# Substitutions in an antibody Fv against a helix-turn-helix protein

The surface covered by this antibody Fv comprised helices and adjoining loops of a helix-turn-helix protein from the Terrabacteria group, and it mixed charged side chains with hydrophobic ones. All structures were predicted, and every outcome was computed from them rather than measured.

Target sequence: MLFGDYIRELRKARELTQDQLSNLTGIKKPYISRLENNHDNPPSEELLIRLAEALEVETYELILKAGKVPEDFKNLIIYDPEVYTFLVKKIKQSK

Starting Fv: VH: EVQLQQSGAELVKPGASVKLSCKASGYTLINDYSHWVKQRPGRGLEWIGRINTNNGKTKYNLKFKSKATLTVDKPSSTAYMQLSSLTSEDSAVYYCARPFGLFLDSFAYWGQGTTLTVSS VL: QAVVTQESALTTSPGETVTLTCRSSTGAISKVLGANWVQEKPRHLFTGLIGGSNNRIPGVPARFSGSLIGNKAALTITGAQTEDEAIYFCALDLKNLNVFGGGTKLTVL

In silico complex, binder last:
């Protein structure tokens, strides 16, 4: 399922029109339409945060589904040696 | 691991109010929810509502909208449910539950339940 | 009013495959929301098993799997064990309500 299809199906499951989703998120309806039709790259993290709240999906999950890594995760990897070491260990174990 | 610790059993009289608590420990998520569920013997489970523990936004089952009020104290990671105008129909076990957060789930982790008895 | 229907009881044996079903009265189940499956063991011990269409909650044994077709969700236990004897609830998000089924009592003999 492409990301736009996922967003469209979530919006429908929440019984929201594109106008209603636009009002909840502050994202313009033409952008929501392009997003749902997979015409553009996935939104920025800022917009994904707004979408996650309105569509009642966990924020980190939506960012990851968009093919992006949350800024919080990047910061943990860069600045916490225990996180970095754990991830490297898991990558080595999977090869 | 997420752990949910609920407040102890309550014995109350009809017409009173009660406030039940659910304290979460473990990690927190940005868009995080606490769900409340009612269980009566032979009547299964009823979803009461949920609260976003980070911004306090609520959604209620219409059946419970005048009965239950959900709040959260973010510093203590504690969600609350107040039940008002109690009747014998409110005697039940009440649970809090929360999602894992990666699967659009709602009910991955559960508290131990709080028994409420409404008796005259 | 939406109703979610489950078998009231099922019996299986250790090592057998058993499928529990969960049916919506109001039409198709959302492909993205799917169903939540929850296990109740004695003394009100509730644990989540499955979220979405087929995502095991961390720590849930691999013998548990979910599936979703139309207005039906299913929980399959491949190689049932005696400790799987429990009550199993499904929950569906229908019209922005979480609606629980009546629960299936699974007996493993």
């Amino acid at each position: 399922m492409l990301f736009g299809d996922y967003i469209r199906e979530l919006r429908k499951a929440r019984e929201l029109t594109q106008d209603q989703l636009s009002n909840l998120t502050g994202i313009k309806k033409p952008y929501i339409s392009r997003l749902e039709n997979n015409h553009d790259n996935p939104p920025s993290e800022e917009l994904l945060i707004r979408l996650a709240e309105a569509l009642e999906v966990e924020t980190y999950e939506l960012i990851l589904k968009a093919g992006k890594v949350p800024e919080d995760f990047k910061n943990l990897i860069i600045y916490d040696p225990e996180v970095y070491t754990f991830l490297v260990k898991k990558i080595k174990q999977s090869k | 691991e997420v752990q949910l610790q609920q407040s102890g059993a309550e014995l109350v009289k009809p017409g009173a109010s009660v406030k039940l608590s659910c304290k979460a420990s473990g990690y927190t998520l940005i868009n995080d929810y606490s769900h409340w569920v009612k269980q009566r013997p032979g009547r299964g489970l009823e979803w009461i509502g949920r609260i976003n523990t980070n911004n306090g936004k609520t959604k209620y089952n219409l059946k419970f909208k005048s009965k239950a009020t959900l709040t959260v104290d973010k510093p203590s990671s504690t969600a609350y449910m107040q039940l008002s105008s109690l009747t014998s129909e409110d005697s039940a076990v009440y649970y809090c539950a929360r999602p894992f957060g990666l699967f659009l789930d709602s009910f991955a982790y559960w508290g131990q339940g709080t028994t409420l008895t409404v008796s005259s | 009013q939406a109703v979610v229907t489950q078998e009231s009881a099922l019996t299986t044996s250790p090592g057998e495959t058993v499928t529990l079903t969960c049916r919506s009265s109001t039409g198709a189940i959302s492909k993205v929301l799917g169903a939540n499956w929850v296990q109740e063991k004695p003394r009100h011990l509730f644990t989540g098993l499955i979220g979405g269409s087929n995502n095991r909650i961390p720590g849930v044994p691999a013998r548990f799997s979910g599936s979703l077709i139309g207005n039906k969700a299913a929980l399959t236990i491949t190689g049932a064990q005696t400790e799987d004897e429990a009550i199993y609830f499904c929950a569906l998000d229908l019209k922005n309500l979480n609606v629980f089924g009546g629960g299936t009592k699974l007996t493993v003999l």

Binder residues are marked HC (heavy chain) or LC (light chain), and numbering is sequential along each chain. Each mutant was built on and compared with the baseline, the best design up to that point.

## LC N96K

This CDR-L3 substitution was predicted to be neutral, and the baseline stood. LC N96 had packed against target R14 and hydrogen-bonded to its backbone, whereas lysine only grazed target R14 and L16. Either the original contacts mattered little or gains elsewhere, including a hydrogen bond from HC Y33 to target E56, offset their loss.

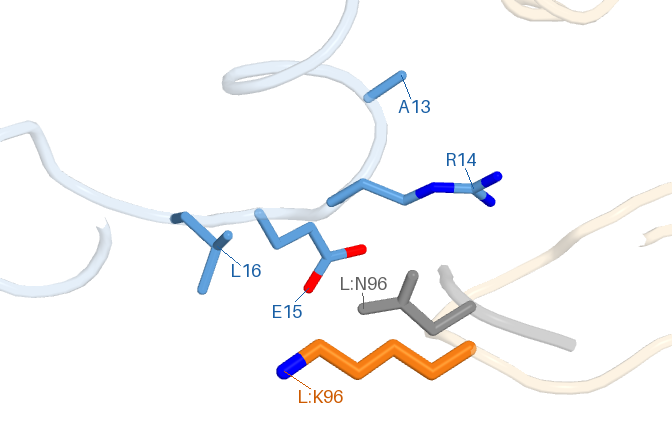
LC N96K is shown beside target A13, R14, E15 and L16, with the old side chain gray, the new one orange and target residues blue. Dashes in these pictures mark polar contacts in a single prediction; the text counts only contacts that most of the models share.

## HC L29F/F103K/L104Y

The calculation disfavored this mutant of CDR-H1 and CDR-H3. HC L29 had rested on target E58, HC L104 had packed against target Y6, L10 and V57, and the backbones of HC F103 and L104 had hydrogen-bonded to target E61. Neither new aromatic residue made a steady contact, and the lysine merely brushed target E61. Lost packing probably contributed, although no single substitution could be blamed.

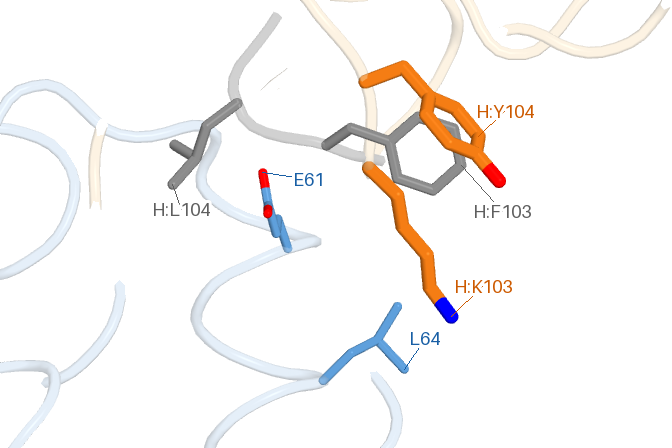
HC F103K and L104Y appear with target E61 and L64, the old binder laid onto the new pose.

## HC L102E

Glutamate at this CDR-H3 position was predicted to be strongly deleterious. The leucine had packed against target E61, but the mutant could not be placed reliably on the target. A carboxylate near target E58 and E61 would plausibly be repelled, and it would be costly to bury.

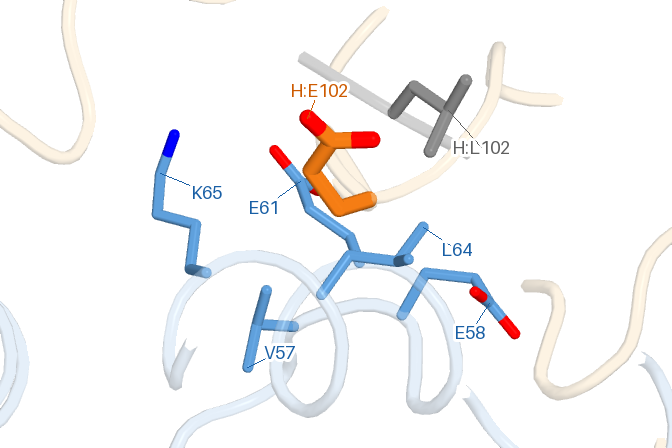
HC L102E, laid onto the earlier pose, is shown with target V57, E58, E61, L64 and K65.

## LC S30V

In CDR-L1, LC S30V was disfavored by the calculation. Serine and valine alike made only glancing contact with target A13. HC L104 lost its packing on target Y6 and L10, but it had also done so in the neutral LC N96K mutant, so the contacts left the result unexplained.

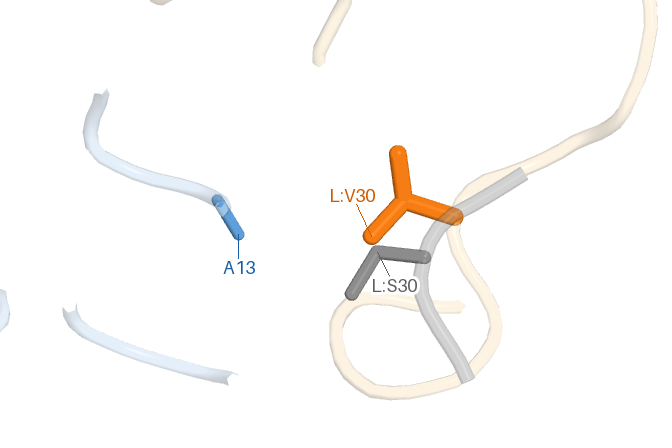
LC S30V is shown next to target A13.

## HC L102I

A neutral outcome was predicted for this CDR-H3 substitution, and it was not kept. Where leucine had packed only on target E61, isoleucine also reached target Y6 and V57 and formed a backbone-to-backbone hydrogen bond with target E58. Meanwhile, HC L104 lost its packing on target Y6 and L10. The loop seemed to have redistributed its hydrophobic contacts without net gain.

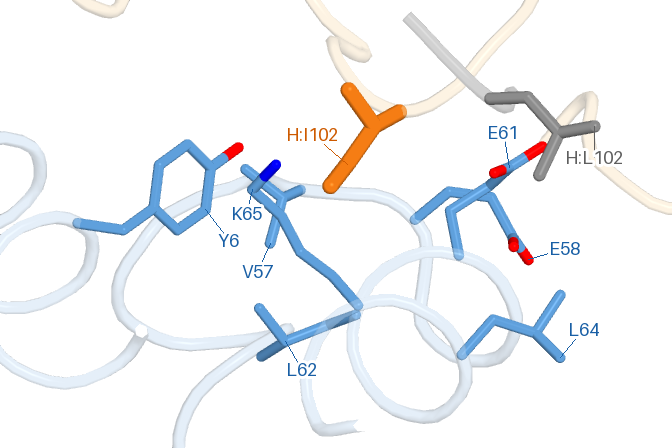
HC L102I is drawn with target Y6, V57, E58, E61, L62, L64 and K65.

## LC L33P

The calculation strongly disfavored proline at this CDR-L1 position. The leucine had packed against target A13 and R14, and without it no dependable binding pose emerged. Proline has a shorter reach and constrains the backbone, so it may have both removed packing and distorted the loop.

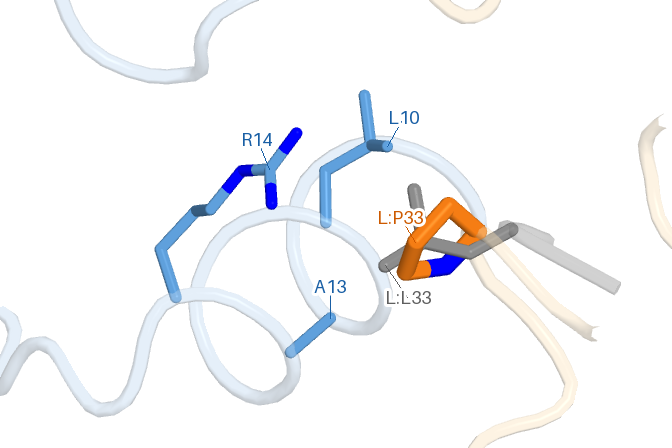
LC L33P is shown with target L10, A13 and R14.

## HC G101L/LC S30R/LC V32F

Together, these CDR-H3 and CDR-L1 substitutions were predicted to be strongly deleterious. HC G101 and LC S30 had scarcely met the target, while LC V32 had packed against target M1, Y6, E9 and L10. The mutant's placement was uncertain. Every substitution added bulk, which suggested crowding without revealing where.

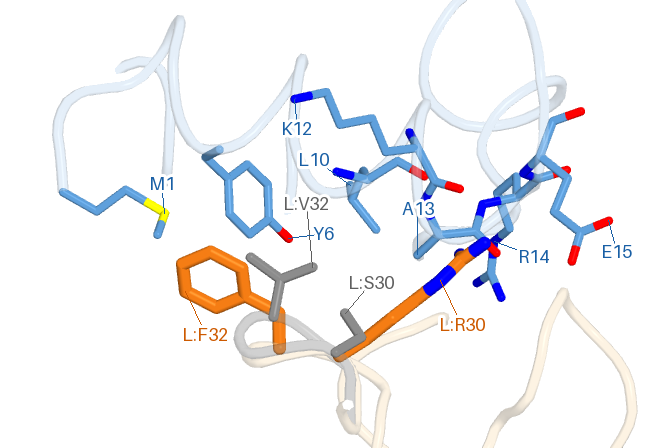
LC V32F and S30R, laid onto the earlier pose, appear with target M1, Y6, L10, K12, A13, R14 and E15.

## HC K57G/LC S30F

This pair was strongly disfavored by the calculation, which yielded no reliable pose. Glycine removed the CDR-H2 side chain that had formed a salt bridge with target E53, and phenylalanine put a large ring where serine had skimmed target A13. Losing the salt bridge was a plausible cause, but the effects could not be separated.

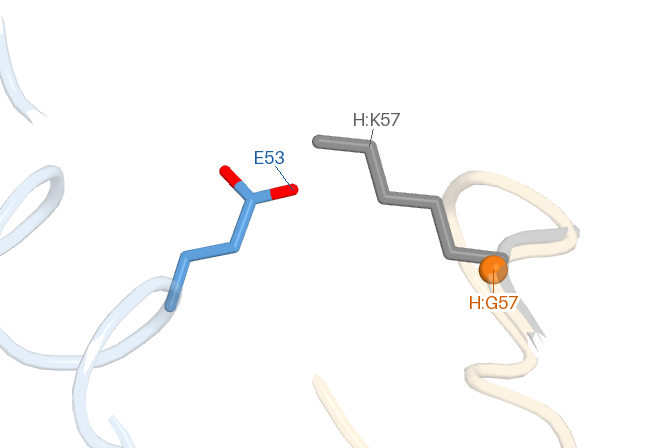
HC K57G, laid onto the earlier pose, is shown with target E53.

## HC N31D/LC D93Y

The calculation favored this mutant, which became the baseline. In CDR-H1, HC N31 had hydrogen-bonded to the backbone of target A52 and V57. Aspartate instead bonded to target T59 and, through its own backbone, to target E58, despite the like charge. In CDR-L3, tyrosine replaced a salt bridge to target R14 with packing and a hydrogen bond. An aromatic ring can lie favorably against arginine, but either substitution might have supplied the gain.

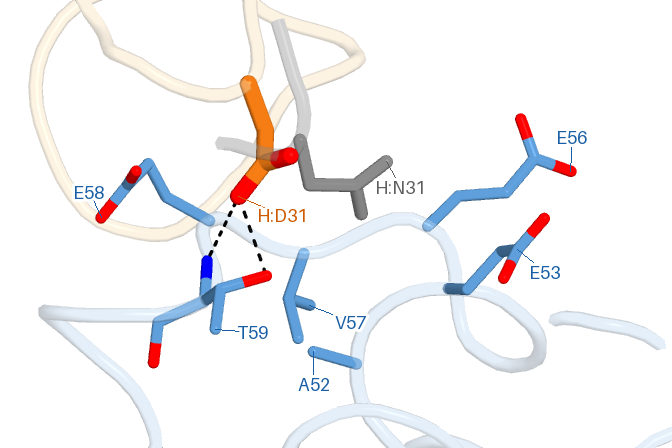
HC N31D is drawn with target A52, E53, E56, V57, E58 and T59.

## HC L104W

Tryptophan at this CDR-H3 position was predicted to be strongly deleterious. In the new baseline, the leucine lay against target E56, V57 and E58, but the mutant had no trustworthy pose. The large, rigid indole probably did not fit, in keeping with the earlier failure of tyrosine to make steady contact here.

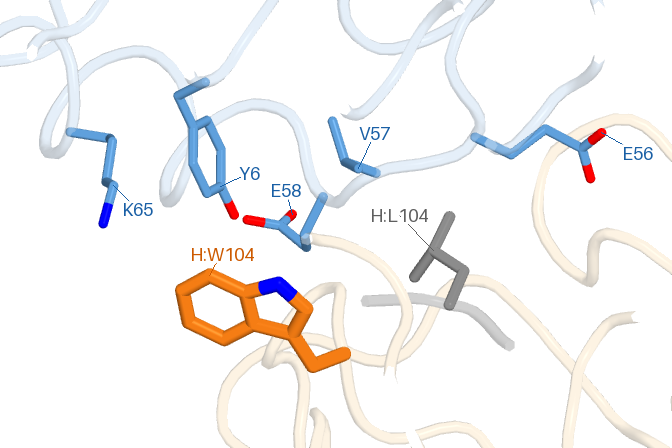
HC L104W, laid onto the earlier pose, appears with target Y6, E56, V57, E58 and K65.

## HC D31N/S34M/L102F

This combination was predicted to be beneficial and was carried forward. In CDR-H3, phenylalanine retained the leucine's packing on target Y6, V57, E61 and L62, extended it to L10 and K65, and added a hydrogen bond from its backbone to target E61. The ring appeared to fill this largely hydrophobic patch more completely.

In CDR-H1, the restored HC N31 again bonded to the backbone of target A52 and V57, removing a negative charge near target E58. Neither serine nor methionine at HC 34 contacted the target steadily. Phenylalanine offered the clearest explanation, though it was not tested alone.

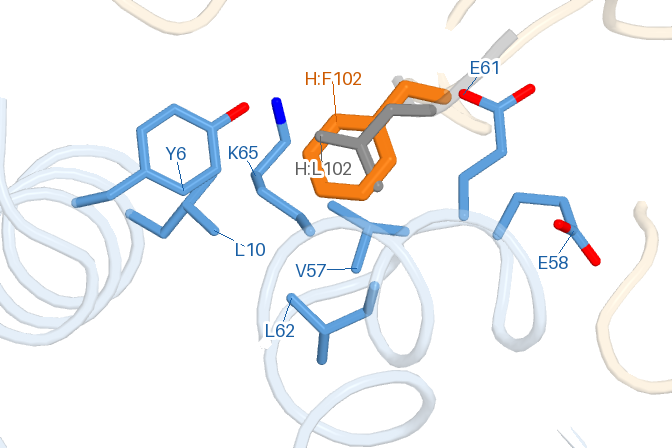
HC L102F is shown among target Y6, L10, V57, E58, E61, L62 and K65.

## HC F102W/LC S30F/LC Y93I

The calculation disfavored this set of substitutions. Although larger than phenylalanine, tryptophan in CDR-H3 lost the packing on target L10, V57 and L62. Isoleucine in CDR-L3 only grazed target R14, against which tyrosine had packed. LC F30 gained packing on target K12 and A13, which apparently did not compensate.

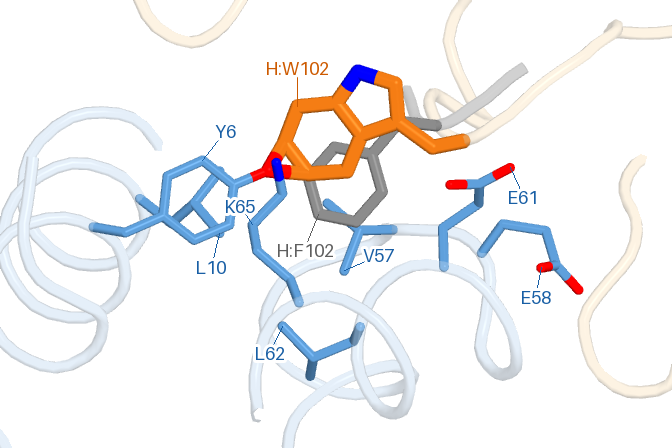
HC F102W is drawn with target Y6, L10, V57, E58, E61, L62 and K65.

## HC L29F/F102W/D105S

A strongly deleterious effect was predicted for this mutant. Phenylalanine in CDR-H1 gave up the leucine's contacts with target E58 and Y60. In CDR-H3, tryptophan gained a hydrogen bond to target E61 but again missed target L10 and V57, and serine abolished the salt bridge between HC D105 and target R14. HC Y33 also lost its hydrogen bond to target E56. These losses may have compounded one another.

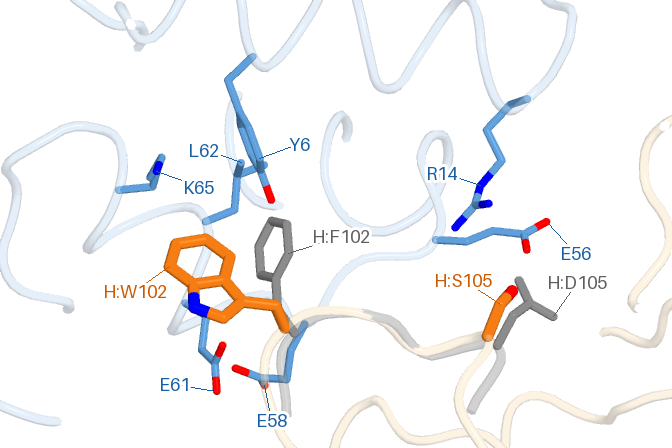
HC F102W and D105S appear with target Y6, R14, E56, E58, E61, L62 and K65.

## HC N31R/LC Y93F

This pair was disfavored by the calculation. In CDR-H1, arginine exchanged the asparagine's hydrogen bonds for a salt bridge with target E53 and bonds to target T59 and the backbone of I49. In CDR-L3, phenylalanine preserved the packing on target R14. Elsewhere, however, target E56 lost its salt bridge with HC K59 and its backbone bond with HC L104. The new charge pair may thus have come at the expense of established contacts.

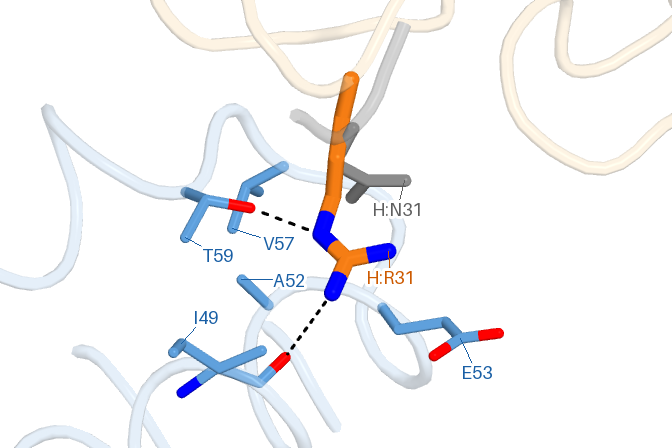
HC N31R is shown with target I49, A52, E53, V57 and T59.

## HC G101D/F102L/F103Y

These adjacent CDR-H3 substitutions were predicted to be deleterious. Returning to leucine at HC 102 forfeited the packing on target L10 and K65. Aspartate, like glycine, hardly touched target E58 and E61, but it brought a negative charge near them. At HC 103, tyrosine kept the contact with target V57, added packing on target Y6 and L10, and hydrogen-bonded to that Y6, apparently without making up the difference.

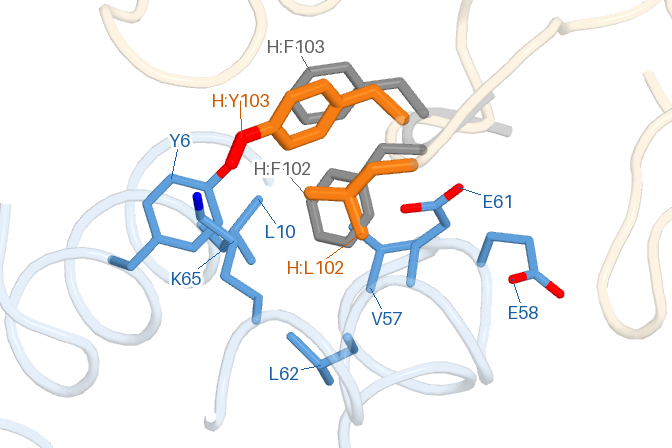
HC F102L and F103Y are drawn with target Y6, L10, V57, E58, E61, L62 and K65.

## HC I30L

The calculation found this CDR-H1 substitution neutral, leaving the baseline unchanged. Leucine maintained the isoleucine's packing on target Y60 and also reached target T59. The site seemed to accept either branched hydrophobic shape.

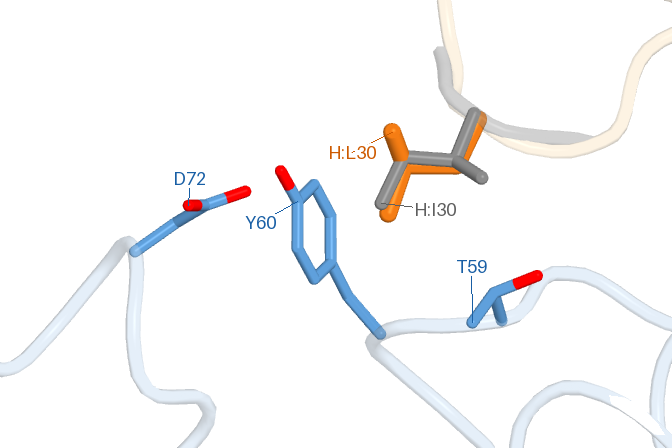
HC I30L appears with target T59, Y60 and D72.

## LC N98K

Lysine at this CDR-L3 position was predicted to be beneficial and was retained. Neither side chain made steady contact with the target. Elsewhere, HC F103 gained packing on target L10, LC V32 reached target A13, and the LC K95 backbone bonded to target E15, while HC L29, N31 and F102 lost some contacts. The effect was presumably indirect, perhaps through loop conformation or attraction to the acidic target surface.

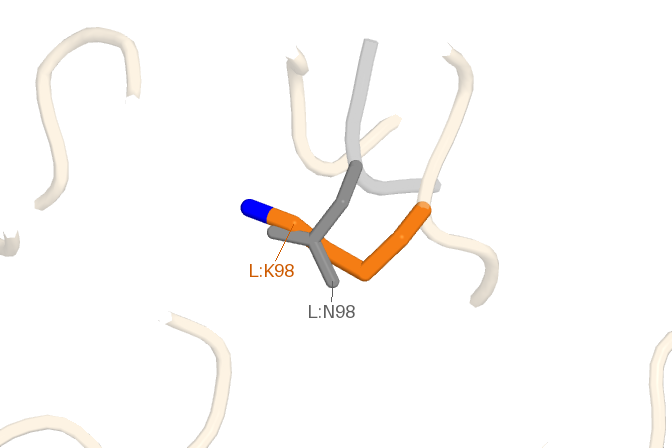
LC N98K is shown with no target residue close enough to be drawn.

## The final design

The best design carried HC S34M/L102F and LC D93Y/N98K. The calculation strongly favored it over the starting Fv, and its interface was predicted with confidence.

Final Fv: VH: EVQLQQSGAELVKPGASVKLSCKASGYTLINDYMHWVKQRPGRGLEWIGRINTNNGKTKYNLKFKSKATLTVDKPSSTAYMQLSSLTSEDSAVYYCARPFGFFLDSFAYWGQGTTLTVSS VL: QAVVTQESALTTSPGETVTLTCRSSTGAISKVLGANWVQEKPRHLFTGLIGGSNNRIPGVPARFSGSLIGNKAALTITGAQTEDEAIYFCALYLKNLKVFGGGTKLTVL

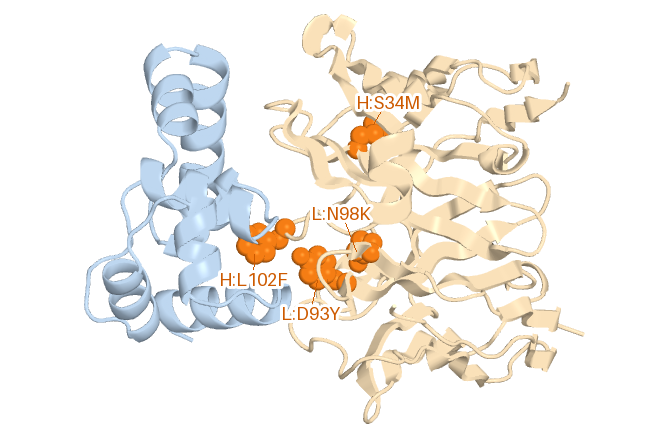
The final complex is shown with the target pale blue, the binder pale orange and the side chains that differ from the start as orange spheres.

## What the predictions favored

The predictions favored a hydrophobic CDR-H3 on the patch formed by target Y6, L10, V57 and L62 and bordered by E61 and K65. Phenylalanine at HC 102 covered it most fully, supported by HC F103 and L104, and the loop's backbone bonded to that of target E56 and E58.

Complementary charges surrounded this core: HC R50 and K59 paired with target E56, HC K57 with target E53, and HC D105 with target R14. LC L33 and Y93 also packed on that arginine, while isoleucine or leucine at HC 30 suited target Y60. Lysine was preferred to asparagine at LC 98 despite lacking a direct contact.

The clearest substitutions to avoid were glutamate at HC 102, tryptophan at HC 104 and proline at LC 33, followed by valine at LC 30. Tryptophan at HC 102, larger residues at HC 101, and removal of the charge at HC 57 or 105 occurred only in disfavored combinations, so their individual costs remained uncertain.